# Substitutions in a minibinder for shikimate kinase

The target was shikimate kinase from Chloroflexota.

Target sequence: MWSGGLATNIVLAGFMGAGKTTVGRLVAHRLGWPFVDADDEIVARAGMSIPEIFARYGEAHFRQIEREVCAELARREHTVIATGGGALVDETNLKTMLASGLVVCLRVSAEAVAERLEGQEGRPLLKGDWRALLERRRPAYDAIPYQIDTTGKSPEAVADEIVTLWQTQNVSA

Starting binder: SPGDFMIFGEDMIEVFMQDQMKYGEEISKVVDTYDDDNAEIYEDENGELKIRISKEFMQALIDAARRAQ

In silico complex, binder last:
Amino acid sequence: MWSGGLATNIVLAGFMGAGKTTVGRLVAHRLGWPFVDADDEIVARAGMSIPEIFARYGEAHFRQIEREVCAELARREHTVIATGGGALVDETNLKTMLASGLVVCLRVSAEAVAERLEGQEGRPLLKGDWRALLERRRPAYDAIPYQIDTTGKSPEAVADEIVTLWQTQNVSA
Amino acid sequence: SPGDFMIFGEDMIEVFMQDQMKYGEEISKVVDTYDDDNAEIYEDENGELKIRISKEFMQALIDAARRAQ
Repeated sequence: MWSGGLATNIVLAGFMGAGKTTVGRLVAHRLGWPFVDADDEIVARAGMSIPEIFARYGEAHFRQIEREVCAELARREHTVIATGGGALVDETNLKTMLASGLVVCLRVSAEAVAERLEGQEGRPLLKGDWRALLERRRPAYDAIPYQIDTTGKSPEAVADEIVTLWQTQNVSA
Repeated sequence: SPGDFMIFGEDMIEVFMQDQMKYGEEISKVVDTYDDDNAEIYEDENGELKIRISKEFMQALIDAARRAQ
């Protein structure tokens, strides 16, 4: 007998500014599921902020913790998981999450990210230099089977699309 | 001086962007206190994005994010 639940979790990927946390909370509320932010789990596991991990132990150590957290979260059921922007660029993390749930990339344009940064008061720390990062990550994001363009949509509309997608996957069972 | 700086890859660039968005008021106070020489995003000889940041400035940004929480 085939399982009607091929995917037990919903995993949100995408660049910063795509709304993963806000949308993830809305999806979790609609489904009656817990919401978890993988970066919060990394902080909890390490006992320090992510910049502190980098400063004290380096990027390789951060990636080791990130892989451990992704593996732990993938073992949960019926959980909405937001991932850091670089987490699923790592092929191991991507495979782990694809095996555990419906992985959805929230697409965001460079212009939309810029608008969100320009809405901040004061002198920005990172003027325009970040755009190359988004372009470098596109191939890894494009490897994610489900894509939702967030351009011009409210977080509520994006959450509705994700819930509909989840229901479509489960109706055929 | 060269001994006062650290170099990180792309994930740190994004983390600082996220901190700026989330803790903008506290982060902006720190940014306004330091010269532009304290952080630089650049493309290295292999085409990879890096951030070079002074240890003092990085610690100040960390402290600002803590105060905002």

All structures and binding effects here came from computation, not measurement.

## The binder's first helix

Under p.Glu14Asp + p.Val15Thr + p.Gln20Tyr, predicted affinity went down sharply from the starting design. The shorter Asp14 kept the salt bridge to target Arg137 but lost Met16, hydrogen-bonding to the Gly86 backbone instead. Thr15 retained valine's contacts, while Tyr20 left target Leu125 for Gln120. No single substitution could be blamed.

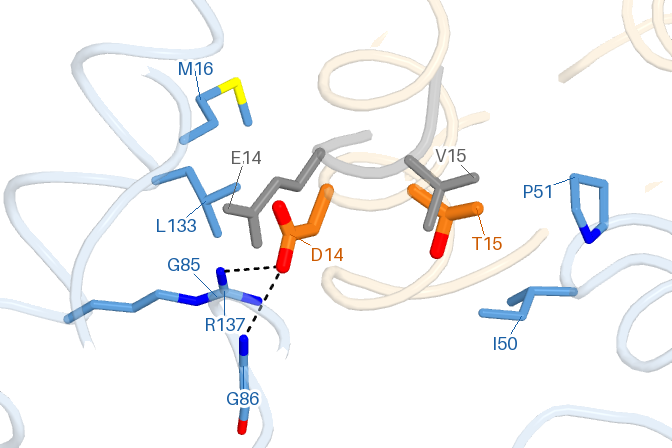
Substitutions p.Glu14Asp + p.Val15Thr near target Met16, Ile50 and Arg137, with old side chains gray, new ones orange and target residues blue. In every panel, a dashed line is a polar contact in that particular model; only those that persist from model to model count as bonds in the text.

Variant p.Met12Tyr + p.Glu14His + p.Glu48Asp gave roughly predicted affinity parity and was not kept. Tyr12 held target Phe54 but lost Pro51, and position 48 stayed peripheral. His14 gave up the Arg137 salt bridge, perhaps compensating by packing against target Phe15, Leu133 and Arg137.

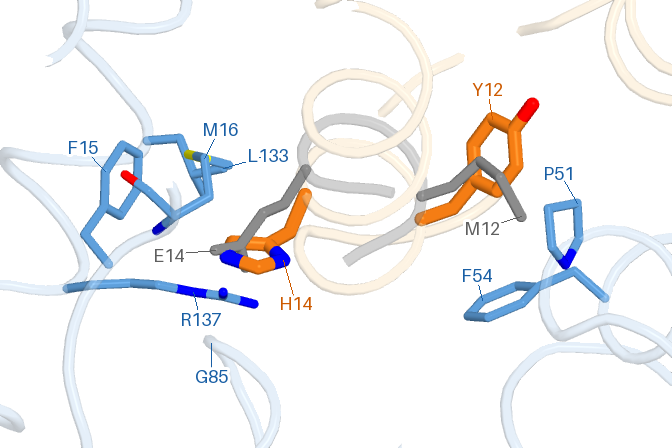
Substitutions p.Glu14His + p.Met12Tyr near target Phe15, Phe54 and Arg137.

Computed for p.Gln18Glu + p.Gln20Met: weaker binding. Glu18 gained a salt bridge to target Lys20 and a hydrogen bond to the Gly85 backbone, but sat near the like-charged Asp39. Met20 added contact with target Pro51. Charge repulsion may have outweighed these gains.

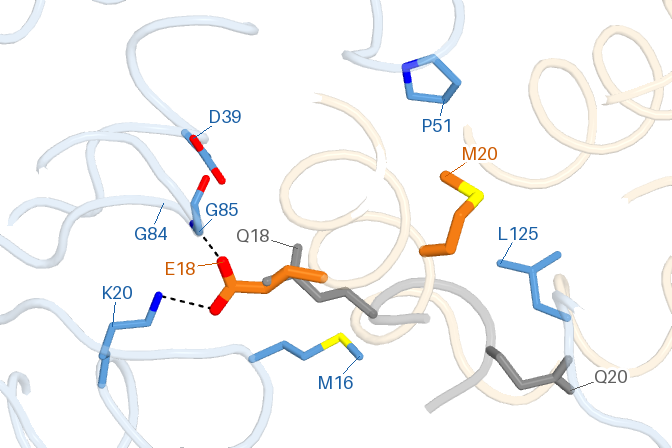
Substitutions p.Gln18Glu + p.Gln20Met near target Lys20, Asp39 and Leu125.

For p.Glu14Lys + p.Ile62Val, binding was expected to fall steeply. The binder could not be placed reliably, so its new contacts were unknown. Lysine put a positive charge where glutamate had paired with target Arg137, and valine shortened a side chain that had rested on target Pro51 and Glu52.

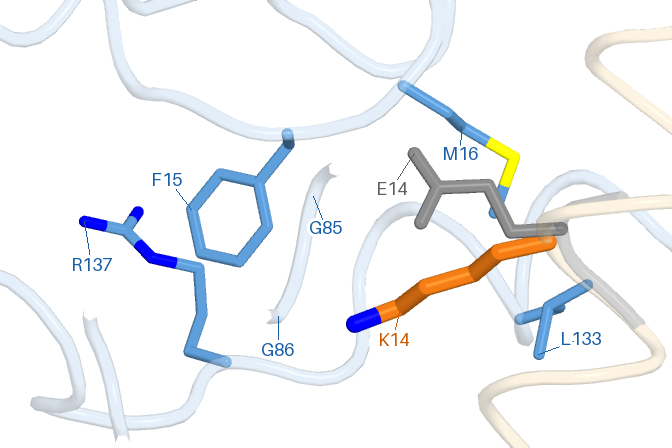
Substitution p.Glu14Lys near target Met16, Gly85 and Arg137.

## Around target Leu125 and Arg137

The sequence containing p.Gln20Tyr + p.Gly24Pro was predicted to bind more loosely. Tyr20 kept target Leu125 and added Leu117, while Pro24, like glycine, only grazed Gln120. Proline can strain a helix, a possible cost that the contacts did not reveal.

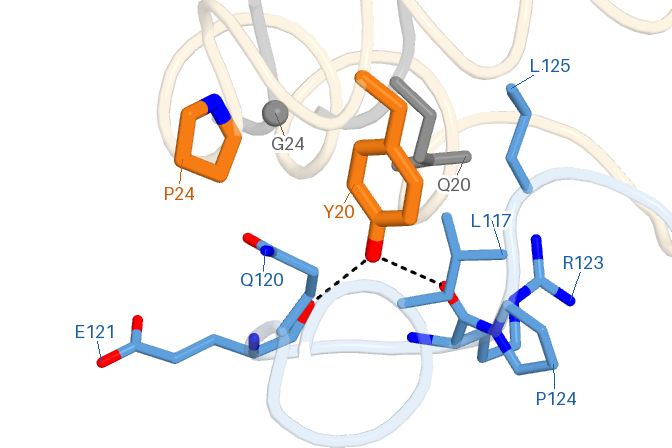
Substitutions p.Gln20Tyr + p.Gly24Pro near target Leu117, Gln120 and Leu125.

Taken as a pair, p.Glu14Lys + p.Ile51His appeared to disfavor predicted binding strongly. Again, no trustworthy binding mode emerged. Binder Ile51 had only brushed target Leu126, though a polar replacement might have disturbed the binder's fold. The Lys14 shared by both unplaced candidates suggested repulsion from target Arg137.

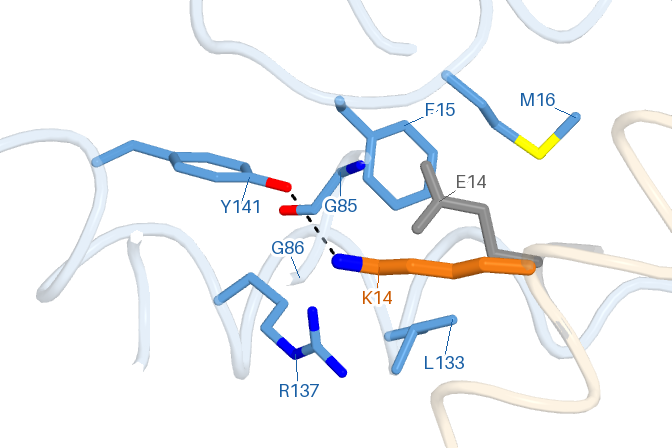
Substitution p.Glu14Lys near target Phe15, Arg137 and Tyr141.

Under p.Met12Phe + p.Gln20Tyr, predicted affinity went up, and this candidate became the best design so far. Phe12 kept methionine's contacts with target Pro51 and Phe54. Tyr20 exchanged Leu125 for target Leu117, Arg123, Pro124 and Leu126, with hydrogen bonds to Arg123 and Pro124. Aromatic rings plausibly suited these largely nonpolar patches, although Tyr20 had also appeared in losing candidates.

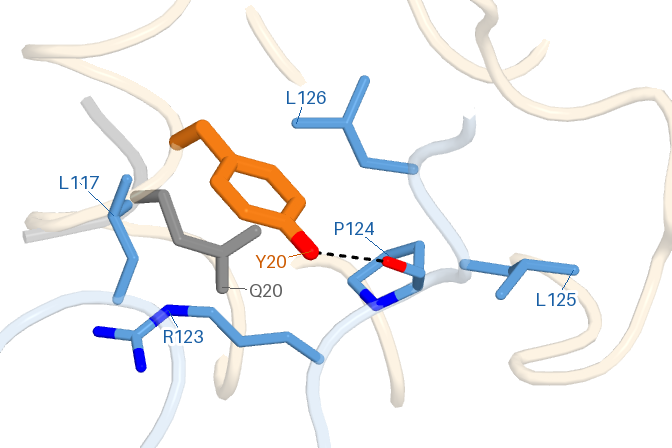
Substitution p.Gln20Tyr near target Leu117, Arg123, Pro124 and Leu126.

Variant p.Glu14Asp + p.Val15Thr + p.Asp36Pro left predicted affinity about level with the best design so far and was set aside. Asp14 kept target Arg137 and moved its hydrogen bond from the Met16 backbone to Gly85. Thr15 stayed on target Ile50, while Pro36 lost aspartate's backbone hydrogen bond to target Lys127.

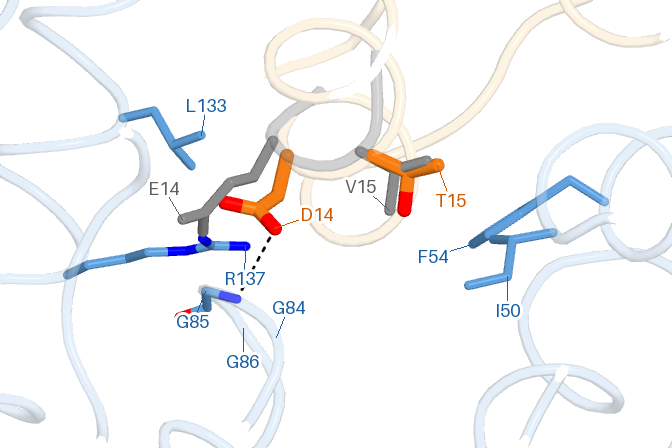
Substitutions p.Glu14Asp + p.Val15Thr near target Ile50, Gly85 and Arg137.

## The target's Lys127 loop and Ile50 patch

Computed for p.Phe16Tyr + p.Glu40Val: much weaker binding, with no dependable placement of the binder. Binder Phe16 had lain against target Leu126, and Glu40 against target Lys127. Burying a hydroxyl among nonpolar groups or removing an acid beside lysine could each have been costly.

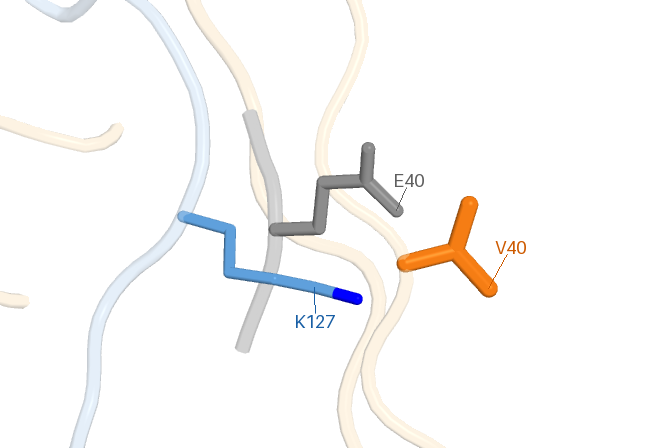
Substitution p.Glu40Val near target Lys127, with the variant laid onto the earlier design's pose.

For p.Gly9Tyr + p.Val15Tyr + p.Asp35Met, binding was expected to fall. Tyr9 reached target Leu133, Met35 reached Leu126, and Tyr15 added Phe62 and a hydrogen bond to Asp39. However, the binder shifted, its Met6 and Phe8 leaving target Ala55 and Phe54. The added bulk may not have fitted the earlier arrangement.

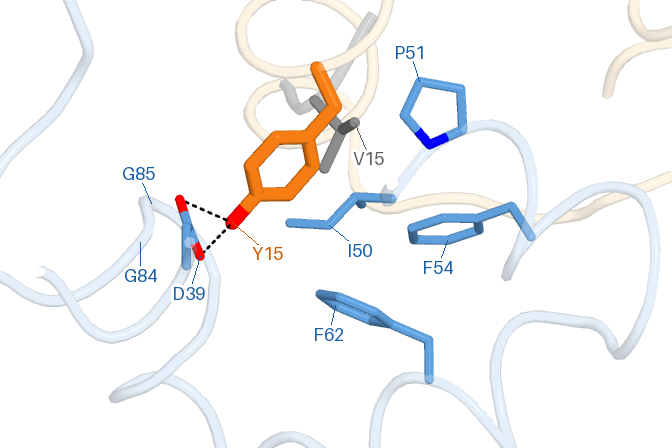
Substitution p.Val15Tyr near target Asp39, Ile50 and Phe62.

The sequence containing p.Val15Thr + p.Met17Leu + p.Ala65Val was predicted to bind more tightly and became the best design so far. Thr15 touched target Phe62 as well as Ile50. Leu17 kept target Met16 and Trp130, trading Leu126 for Leu117. Val65 reached target Pro51, where alanine had merely skimmed Ser49. These modest changes in shape may together have improved the fit.

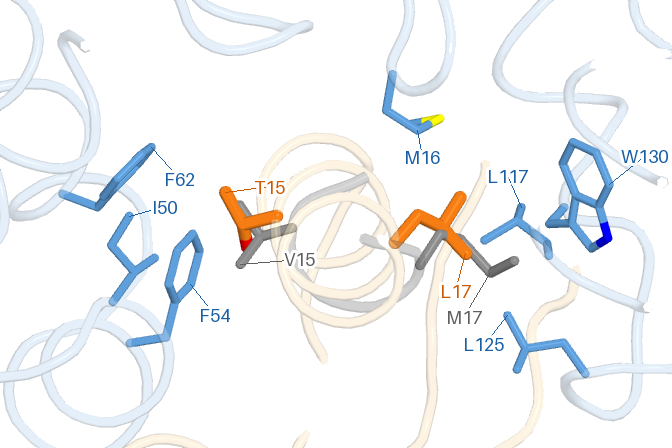
Substitutions p.Met17Leu + p.Val15Thr near target Met16, Ile50, Phe62 and Trp130.

## Charged and nonpolar contacts along the helix and strands

Taken together, p.Asp11Met + p.Tyr20Asp appeared to disfavor predicted binding heavily. Met11 packed against target Phe62 and Arg63 but forfeited aspartate's salt bridges to Arg63 and Arg137. Asp20 lost the ring's contacts with target Leu117 and Leu125. Either loss could have explained the drop.

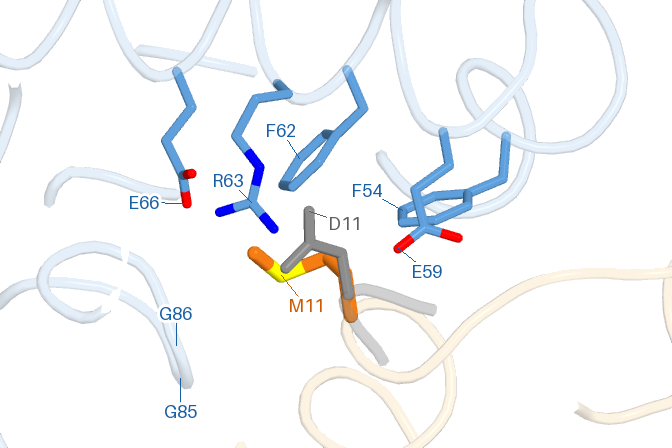
Substitution p.Asp11Met near target Phe54, Glu59, Phe62 and Arg63.

Under p.Leu17Glu + p.Asp32Gly + p.Ile41Leu, predicted affinity went down sharply. Glu17 brought a charge to a nonpolar patch and lost target Leu117 and Trp130. Gly32 gave up a salt bridge to target Arg123. Leu41 lost isoleucine's packing and its backbone pairing with target Lys127, perhaps because leucine suits strands less well.

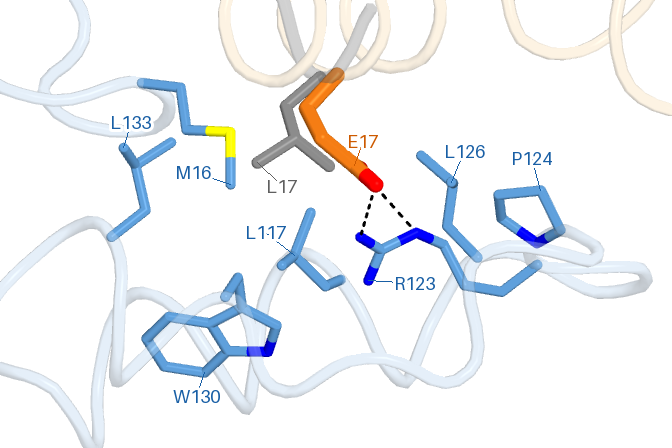
Substitution p.Leu17Glu near target Met16, Leu117, Leu126 and Trp130.

Variant p.Glu40Tyr + p.Glu43Leu gave a predicted affinity loss. Tyr40 left target Lys127 and scarcely reached Leu125, while Leu43 lost the salt bridge to target Arg136 and found no lasting partner. These basic target residues seemed to prefer acidic neighbors.

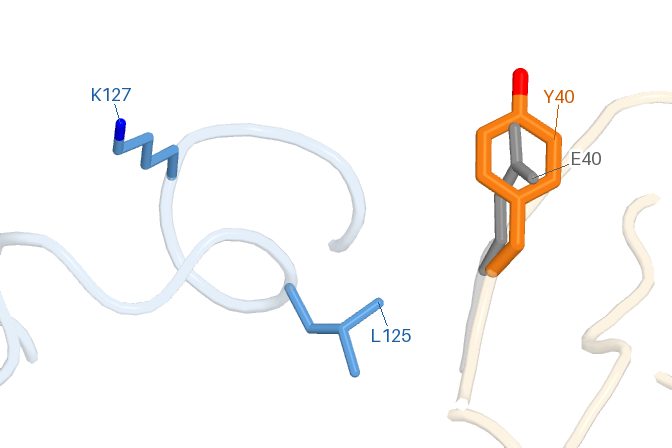
Substitution p.Glu40Tyr near target Leu125 and Lys127.

Computed for p.Asp37Gly + p.Ala39Gly + p.Leu61Phe: weaker binding. Binder Asp37 and Ala39 had made only glancing contact around target Lys127, and Phe61 met target Pro51 as leucine had. The contacts explained little, though the glycines may have loosened the binder's loop and strand.

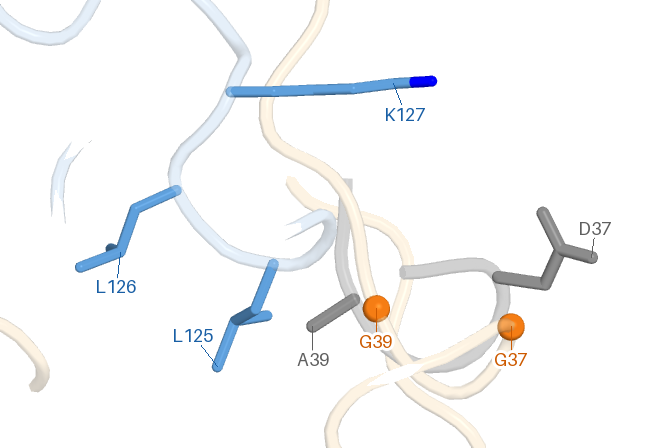
Substitutions p.Ala39Gly + p.Asp37Gly near target Leu125, Leu126 and Lys127.

## The target's Gly85 loop and aromatic contacts

For p.Glu14Asp + p.Asp36Pro, binding was expected to rise, making this the best design so far. Asp14 packed less widely than glutamate but kept target Arg137 and hydrogen-bonded to the Gly85 and Gly86 backbones. Pro36 drew back from target Lys127 and may have stiffened its own loop. This pair had been neutral alongside p.Val15Thr earlier, so its benefit seemed to depend on the binder's Leu17, Val65 or both.

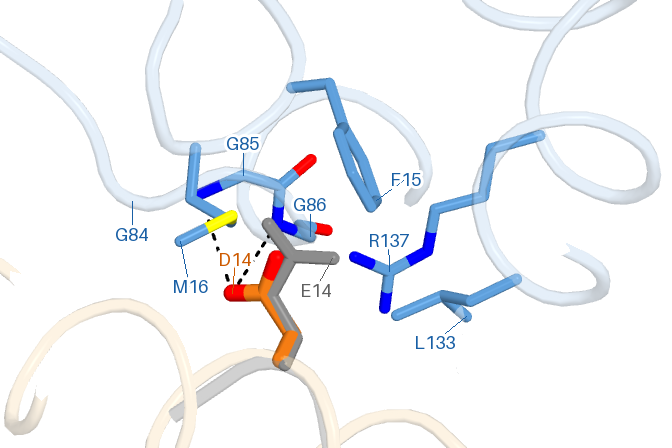
Substitution p.Glu14Asp near target Gly85, Gly86 and Arg137.

The sequence containing p.Phe12Met + p.Tyr20Gln was predicted to bind far more loosely. Met12 still touched target Phe54, while Gln20 lost Leu117 despite gaining Pro124 and a hydrogen bond to the Leu125 backbone. This reversal supported the value of the aromatic pair without separating its members.

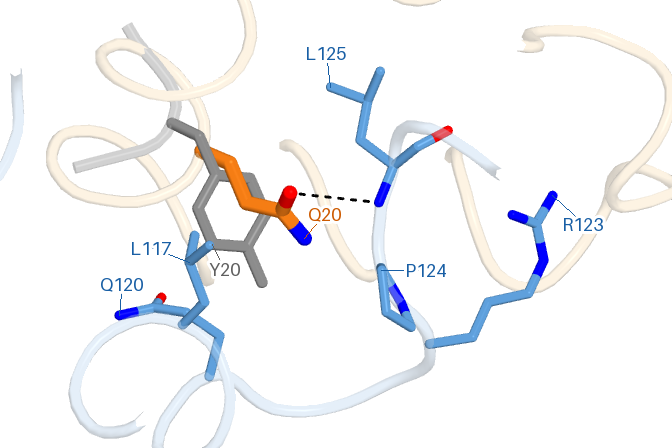
Substitution p.Tyr20Gln near target Leu117, Pro124 and Leu125.

## What the predictions favored

The best design overall carried p.Met12Phe + p.Glu14Asp + p.Val15Thr + p.Met17Leu + p.Gln20Tyr + p.Asp36Pro + p.Ala65Val. It was predicted to bind far better than the starting design, with a confidently modelled interface.

Final binder: SPGDFMIFGEDFIDTFLQDYMKYGEEISKVVDTYDPDNAEIYEDENGELKIRISKEFMQALIDAVRRAQ

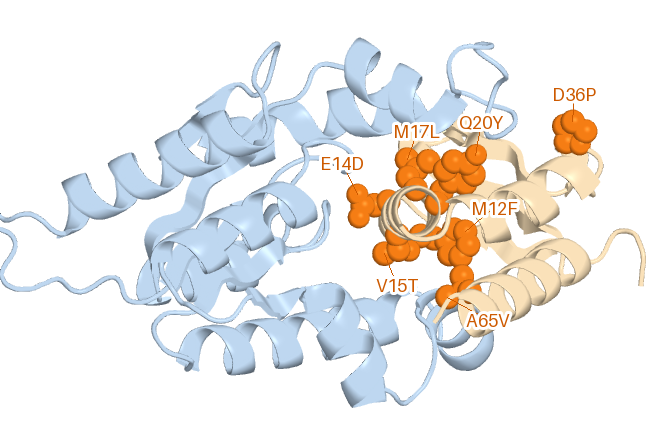
The final complex, with the target pale blue, the binder pale orange and side chains that differ from the start as orange spheres.

Substitutions always came in groups, so preferences at single positions remained inferences. The binder's first helix carried much of the interface. There the predictions favored Phe12 on target Phe54, Phe16 on Leu125 and Leu126, Leu17 on Met16 and Trp130, and Tyr20 on Leu117 and Leu125. They also favored acids at binder positions 11 and 14 facing target Arg63 and Arg137, although a candidate with His14 held level, and a compact residue at 15 against target Ile50.

Beyond that helix, they favored keeping binder Ile41 paired with the target's Lys127 loop, Glu40 and Glu43 beside target Lys127 and Arg136, and a small nonpolar residue at 65 on target Pro51.

Candidates fared worse with lysine at binder position 14, acids at 17, 18 or 20, tyrosine at 15 or 16, proline at 24, or glycines at 32, 37 and 39. Extra contacts alone did not ensure better predicted binding: the target appeared to want acids beside its basic residues and well-fitted nonpolar groups on its hydrophobic patches.